Biochemist: A glutamate on a helix of our target, a bacterial NIL domain-containing protein, is hydrogen-bonded by three serines in the model of the starting nanobody.

The target sequence is MPGQLVRLIFPQQMLNVPVINDLIRQYNLTVNILRANINPREGWIDLQITGNSDAIEDAILWLTNQGIEVVNLAQ

The starting nanobody is QVQLVESGGGLVQPGGSLRLSCVASGFTFSTDPNYLVGWFRQAPGKEREGLSLISLSSSGRTSYSDSVKGRFTISRDNAKNTVYLQMNSLKPEDTAVYYCVAVDLPLYTEKRYWGQGTQVTVSS

A model of the two together, with the target as the first chain:
Amino acid sequence: MPGQLVRLIFPQQMLNVPVINDLIRQYNLTVNILRANINPREGWIDLQITGNSDAIEDAILWLTNQGIEVVNLAQ
Amino acid sequence: QVQLVESGGGLVQPGGSLRLSCVASGFTFSTDPNYLVGWFRQAPGKEREGLSLISLSSSGRTSYSDSVKGRFTISRDNAKNTVYLQMNSLKPEDTAVYYCVAVDLPLYTEKRYWGQGTQVTVSS
């Protein structure tokens, strides 16, 4: 299955939360970080997420429920 | 334009139940599968916290925060364009303003729409 390309945009209160660590521990996914910009006022990370479609959908729901903006960058 | 209108809040004793409703307009649950709909809450002095989301895709998958899993249930009625939050076994720490949210996940953007909120107070 090809990976899904997403941008995660972190609200300021989530910049100190280990979101990527929690994501990979909760879901059976392969995550490849393509680029990132993290500073005290904003953070975003572009990820390629590979796995079965149910796991990817569950992860996106979980990320959204954390207050993280998930932008689909797929072609 | 997307609008969300919550109802069903109020005062309830610990251990009690409430059912929140959120009527959506500006999109249609049955024909707009790229939306997530659900509920966040904000207690005084705290950040807004996600509670539960349901995908409007054919999968219908749901997410619950650990703090409400097992006690709260999200559901929807496509004919009424309405999402519900059934809250059971309520505790004083559930006291908050509850917001309906709709998340539109189009390519290259995300848009979030919020209701005005409904107060839930759990106290004896």

Numbering runs sequentially along each chain, with no antibody scheme. How do the two meet?

Structural biologist: All the structures and binding outcomes here are computed, and none is measured. The binder's CDR2 faces that glutamate, Glu57, and its acidic neighbors Asp54 and Asp58. Binder leucines cover Leu61, Thr64 and Asn65 farther along the target helix, while CDR3 follows the target strand from Glu69 to Asn72.

Biochemist: What happens with arginine in place of the binder's Ser57?

Structural biologist: This CDR2 serine is one of those bonded to target Glu57. The mutant is predicted to bind more tightly and becomes the best design so far. The arginine only grazes Glu57, so direct contacts don't explain the gain, though a positive charge may suit these acidic surroundings.

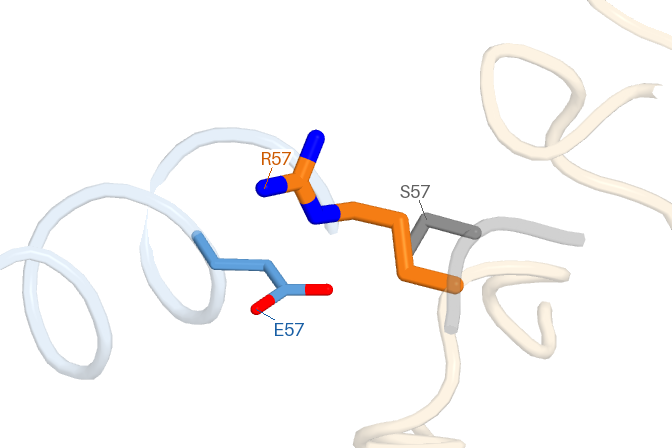
Arginine in place of Ser57 beside target Glu57, with the old side chain gray, the new one orange and the target blue. Each close-up shows one of several predicted models, with close polar atoms joined by dashes; the text counts only contacts that most of the models share.

Biochemist: Keeping Arg57, what about isoleucine in place of Arg61 together with histidine in place of Leu105?

Structural biologist: Arg61 in CDR2 forms salt bridges with target Asp54 and Asp58 and rests against Glu57. Leu105 in CDR3 just brushes target Ile60, Val70 and Asn72. The pair is computed to be strongly unfavorable, and no reliable bound arrangement emerges. Losing the salt bridges is a plausible cause, but the two substitutions can't be separated here.

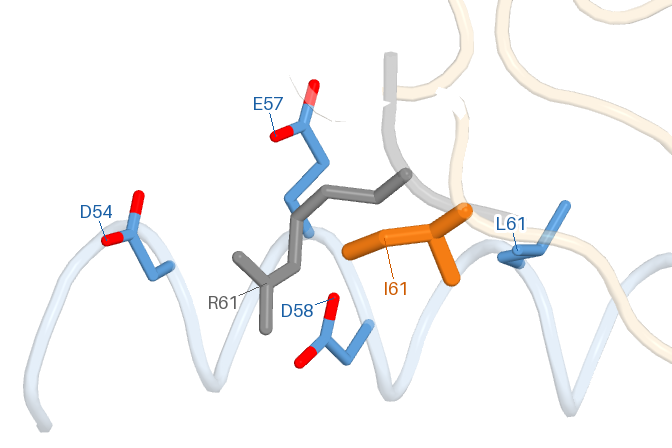
Isoleucine in place of Arg61, with target Asp54, Glu57, Asp58 and Leu61.

Biochemist: And aspartate in place of Ser55?

Structural biologist: Ser55, also in CDR2, hydrogen-bonds to target Glu57. This mutant is predicted to bind far more weakly, and its placement on the target is uncertain. Aspartate probably trades a hydrogen bond for repulsion between two carboxylates.

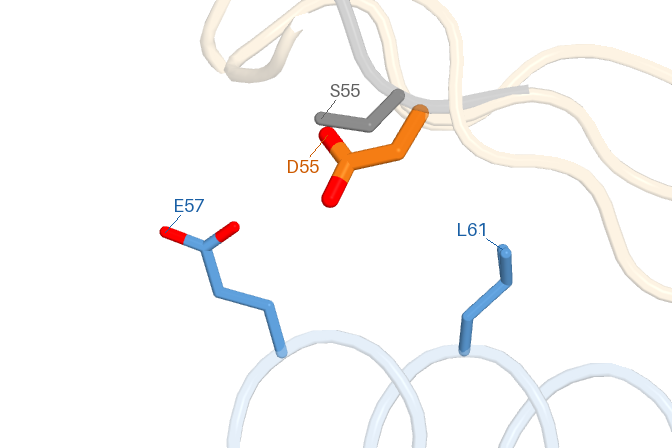
Aspartate in place of Ser55, near target Glu57 and Leu61.

Biochemist: In CDR3, what does methionine in place of Thr109 do?

Structural biologist: The threonine makes only glancing contact with target Val71. Predicted binding is essentially unchanged, so threonine stays. Methionine meets Val71 just as lightly, suggesting that its extra length finds little to bury.

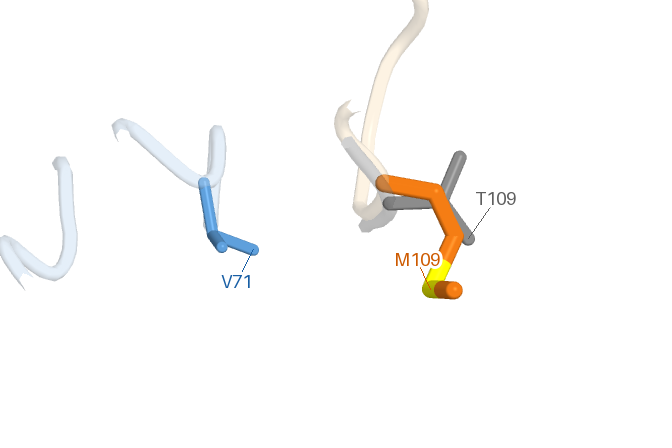
Methionine in place of Thr109, beside target Val71.

Biochemist: How about isoleucine in place of Val103, plus glutamine in place of Glu110?

Structural biologist: Both are in CDR3. Val103 sits against target Thr64, while Glu110 hydrogen-bonds to the backbone of target Val70 and lies against the like-charged Glu69. The pair is computed to be about neutral and isn't kept. Isoleucine still meets Thr64, and glutamine retains the glutamate's contacts while adding a hydrogen bond to Thr64. Neither that bond nor the removal of the charge shows up as a net gain.

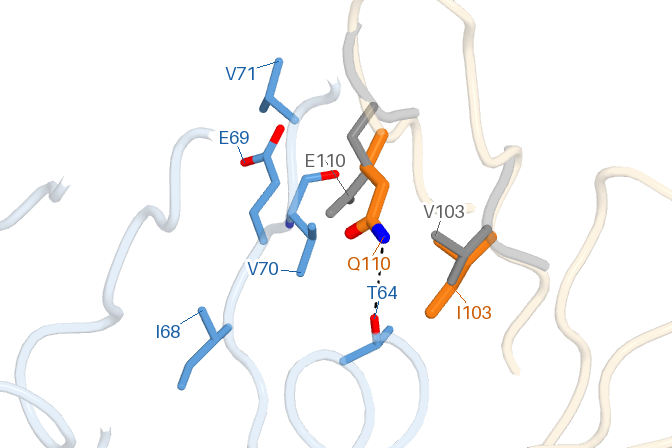
Isoleucine in place of Val103 and glutamine in place of Glu110, with target Thr64, Glu69 and Val70.

Biochemist: What follows from leucine in place of Arg112?

Structural biologist: That CDR3 arginine donates a hydrogen bond to the backbone of target Ile68. With leucine, the nanobody is predicted to bind more weakly, and the complex has no dependable geometry. Leucine's side chain can't make that bond, and losing a positive charge near target Glu69 may also matter.

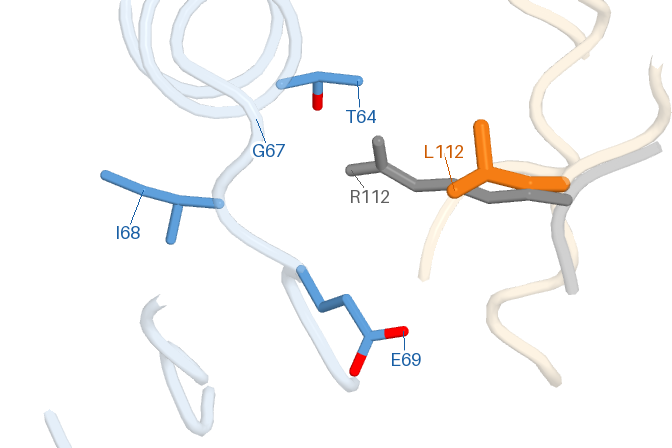
Leucine in place of Arg112, with target Thr64, Gly67, Ile68 and Glu69.

Biochemist: And tyrosine in place of Glu110?

Structural biologist: Again we start from a glutamate touching target Glu69 and bonded to the Val70 backbone. The substitution is computed to be unfavorable. Tyrosine leans on target Val71 instead, while binder Val103 loses contact with Thr64 and binder Glu47 with target Gln13. Accommodating the ring may shift the nanobody.

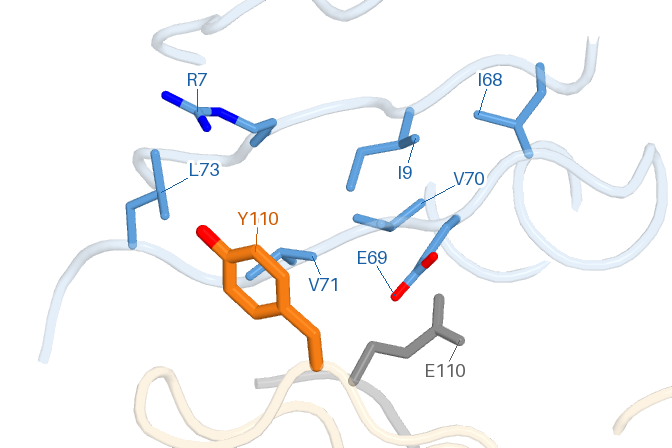
Tyrosine in place of Glu110, with target residues including Glu69, Val70 and Val71.

Biochemist: What about tyrosine in place of Arg61, on its own?

Structural biologist: This is the arginine bridging target Asp54 and Asp58. The mutant is predicted to bind much more weakly, with no trustworthy docking position. Here the loss belongs to one position, and it suggests that the acidic patch needs a positive charge, which a large, neutral side chain can't supply.

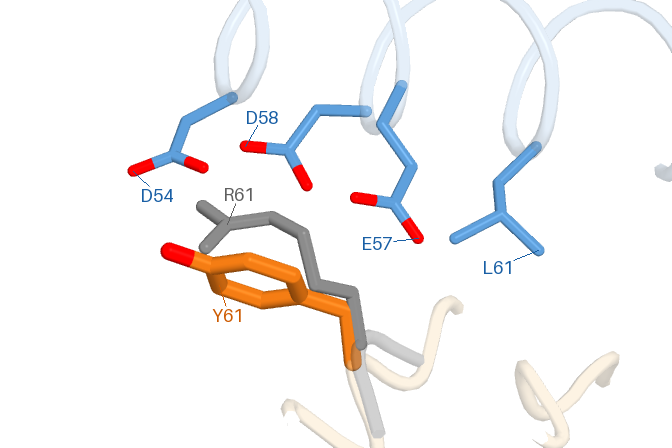
Tyrosine in place of Arg61, overlaid on the earlier design's pose, with target Asp54, Glu57, Asp58 and Leu61.

Biochemist: Suppose we have serine in place of Leu53?

Structural biologist: Leu53 in CDR2 nestles against target Thr64 and Asn65. Serine is computed to be highly unfavorable, leaving the binding mode unresolved. It is probably too small and polar to cover that stretch of helix.

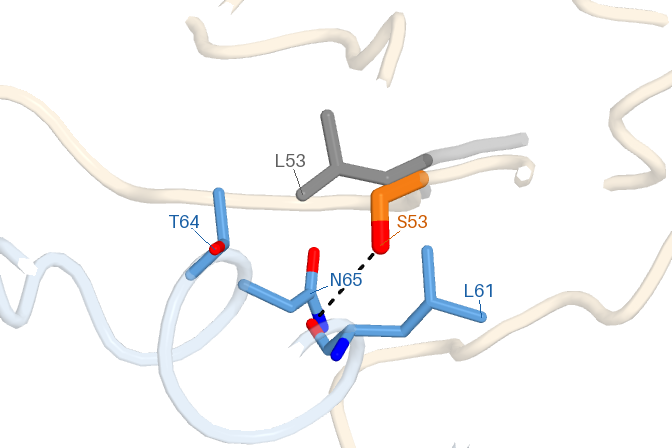
Serine in place of Leu53, facing target Leu61, Thr64 and Asn65.

Biochemist: What of isoleucine in place of Leu107 with glutamine in place of Tyr108?

Structural biologist: In the best design so far, both CDR3 residues touch target Ala74. Tyr108 also contacts Leu73 and pairs backbone to backbone with Asn72. The mutant is predicted to bind about as tightly and isn't carried forward. Isoleucine has no consistent contact, and glutamine only skims target Val71 and Asn72. The contacts don't explain why this costs so little.

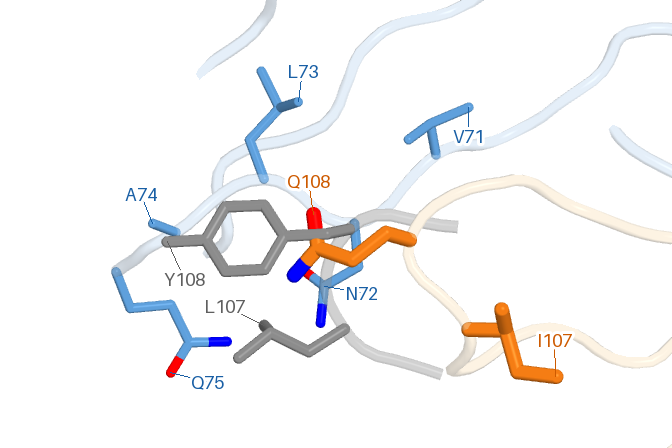
Isoleucine in place of Leu107 and glutamine in place of Tyr108, along target Val71 to Gln75.

Biochemist: And serine in place of Thr109?

Structural biologist: The threonine, as before, scarcely reaches target Val71. Serine is computed to be favorable and joins Arg57 in the best design so far. Its contact with Val71 is equally faint, so the interface offers no clear reason. Size alone is a poor explanation, since the larger methionine is tolerated.

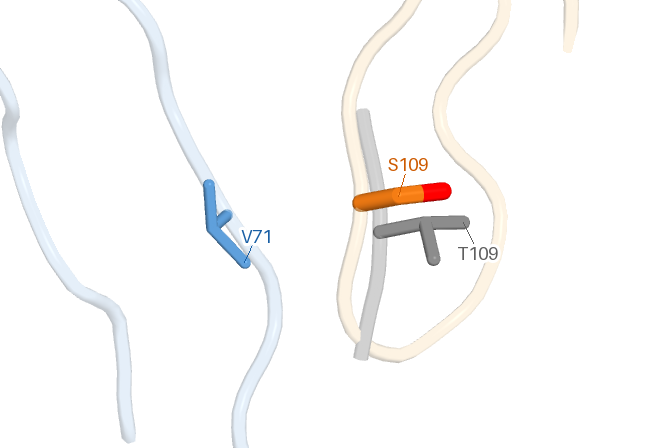
Serine in place of Thr109, beside target Val71.

Biochemist: On that background, what about tyrosine in place of Arg112?

Structural biologist: The CDR3 arginine still bonds to the backbone of target Ile68. The mutant is predicted to bind far more weakly. Tyrosine settles against target Thr64, and although contacts form elsewhere, binder Leu107 and Tyr108 lose their packing against target Asn72 and Leu73, respectively. As with leucine, the arginine's bond and charge are gone, and the ring may also pull CDR3 out of position.

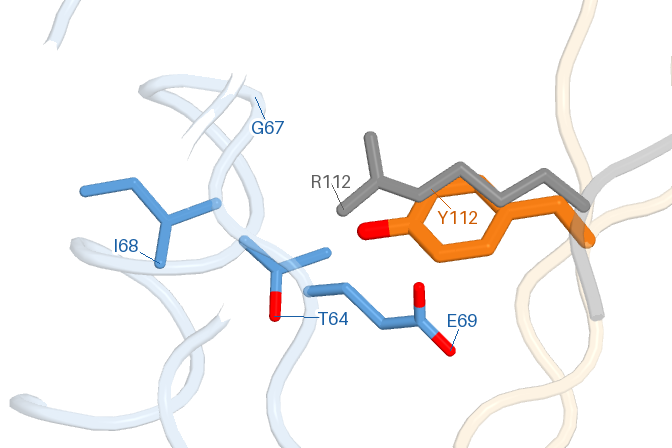
Tyrosine in place of Arg112, with target Thr64, Gly67, Ile68 and Glu69.

Biochemist: How do asparagine in place of Tyr108 and serine in place of Glu110 fare?

Structural biologist: Tyr108 has its backbone bond to target Asn72 and touches Leu73, while Glu110 bonds to the backbone of target Val70 beside Glu69. This mutant is predicted to bind more tightly, so both substitutions join Arg57 and Ser109 in the best design so far. Asn108 preserves the backbone pairing and adds a hydrogen bond to the backbone of target Ala74. Ser110 rests against Glu69 without a like charge, although the Val70 bond is gone, as is binder Arg112's bond to Ile68. The new bond, reduced repulsion or both could account for the gain.

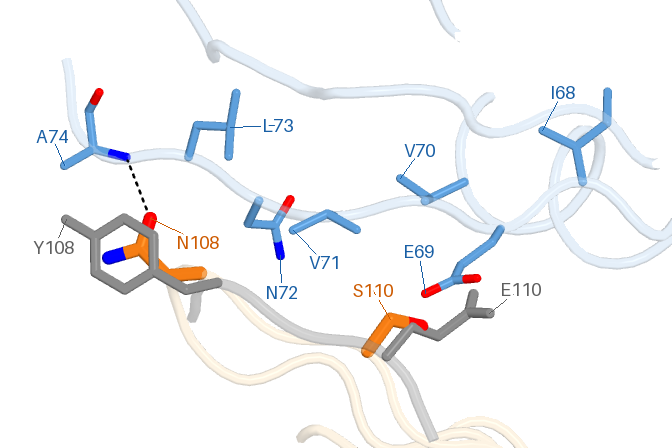
Asparagine in place of Tyr108 and serine in place of Glu110, along target Ile68 to Ala74.

Biochemist: What does histidine in place of Leu53 do to that design?

Structural biologist: The CDR2 leucine covers target Thr64 and Asn65. The substitution is computed to be very unfavorable. Histidine touches both and even hydrogen-bonds to Asn65, but binder Val103 loses contact with Thr64. Together with the serine result, this suggests a need for a nonpolar side chain at position 53.

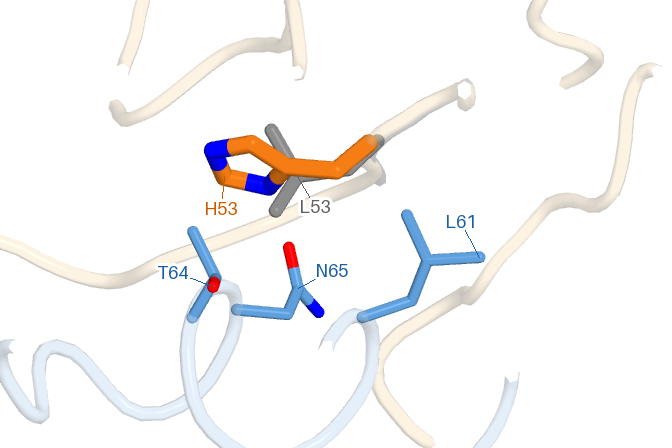
Histidine in place of Leu53, facing target Leu61, Thr64 and Asn65.

Biochemist: And arginine in place of Ser59?

Structural biologist: This CDR2 serine hydrogen-bonds to target Glu57. Predicted binding hardly moves, so serine stays. Arginine forms a salt bridge with target Asp54, perhaps an even trade for the lost bond.

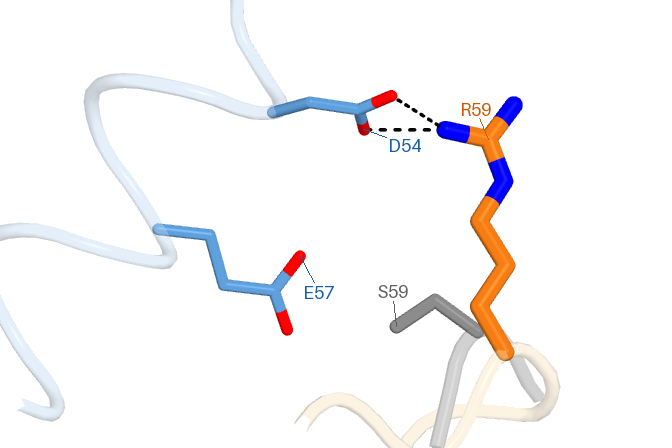
Arginine in place of Ser59, with target Asp54 and Glu57.

Biochemist: What about phenylalanine in place of Asn108 and arginine in place of Ser110?

Structural biologist: Asn108 bonds to the target backbone at Asn72 and Ala74, and Ser110 touches target Glu69. The mutant is predicted to bind more weakly. Phenylalanine keeps the Asn72 pairing and meets Leu73 but loses the Ala74 bond, while arginine contacts Val71 and forms a salt bridge with Glu69. The lost bond or the added bulk may outweigh these gains.

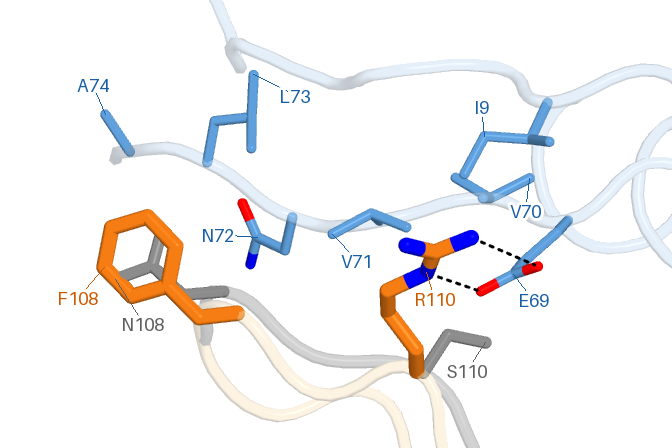
Phenylalanine in place of Asn108 and arginine in place of Ser110, with target Ile9 and Glu69 to Ala74.

Biochemist: And tryptophan in place of Ile54?

Structural biologist: Ile54 in CDR2 has only marginal contact with target Leu61. Tryptophan is computed to be unfavorable. It engages Leu61 no better, and backbone hydrogen bonds disappear between binder Ser52 and target Asn65 and between binder Leu105 and target Asn72. Its bulk may distort the binding surface.

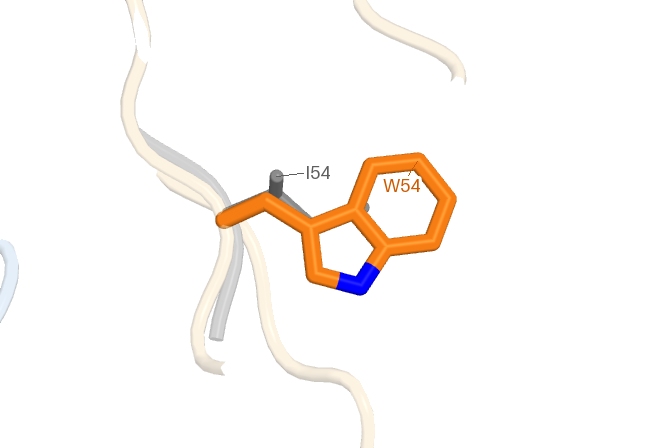
Tryptophan in place of the binder's Ile54.

Biochemist: Which design comes out best overall?

Structural biologist: The one with Arg57, Asn108, Ser109 and Ser110. It is predicted to bind far more tightly than the start, with a confidently modelled interface.

Its sequence is QVQLVESGGGLVQPGGSLRLSCVASGFTFSTDPNYLVGWFRQAPGKEREGLSLISLRSSGRTSYSDSVKGRFTISRDNAKNTVYLQMNSLKPEDTAVYYCVAVDLPLNSSKRYWGQGTQVTVSS

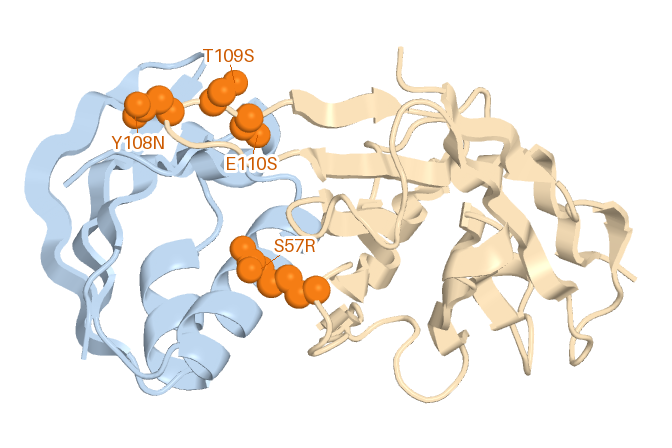
The whole complex, target pale blue and binder pale orange, with side chains that differ from the start as orange spheres.

Biochemist: So what does this target want from a binder?

Structural biologist: At the acidic end of its helix, the predictions favor binder Arg61 bridging Asp54 and Asp58, serines at 55 and 59 bonding to Glu57, and binder Arg57 nearby. Farther along, they favor nonpolar cover from binder Leu53, accompanied by Leu36 and Val103. On the target strand, they favor backbone pairing with Asn72 and compact polar residues at binder positions 108 to 110, with arginine retained at 112. They argue against an acid at 55, a neutral residue at 61, polar residues at 53 and large rings at 54, 110 or 112.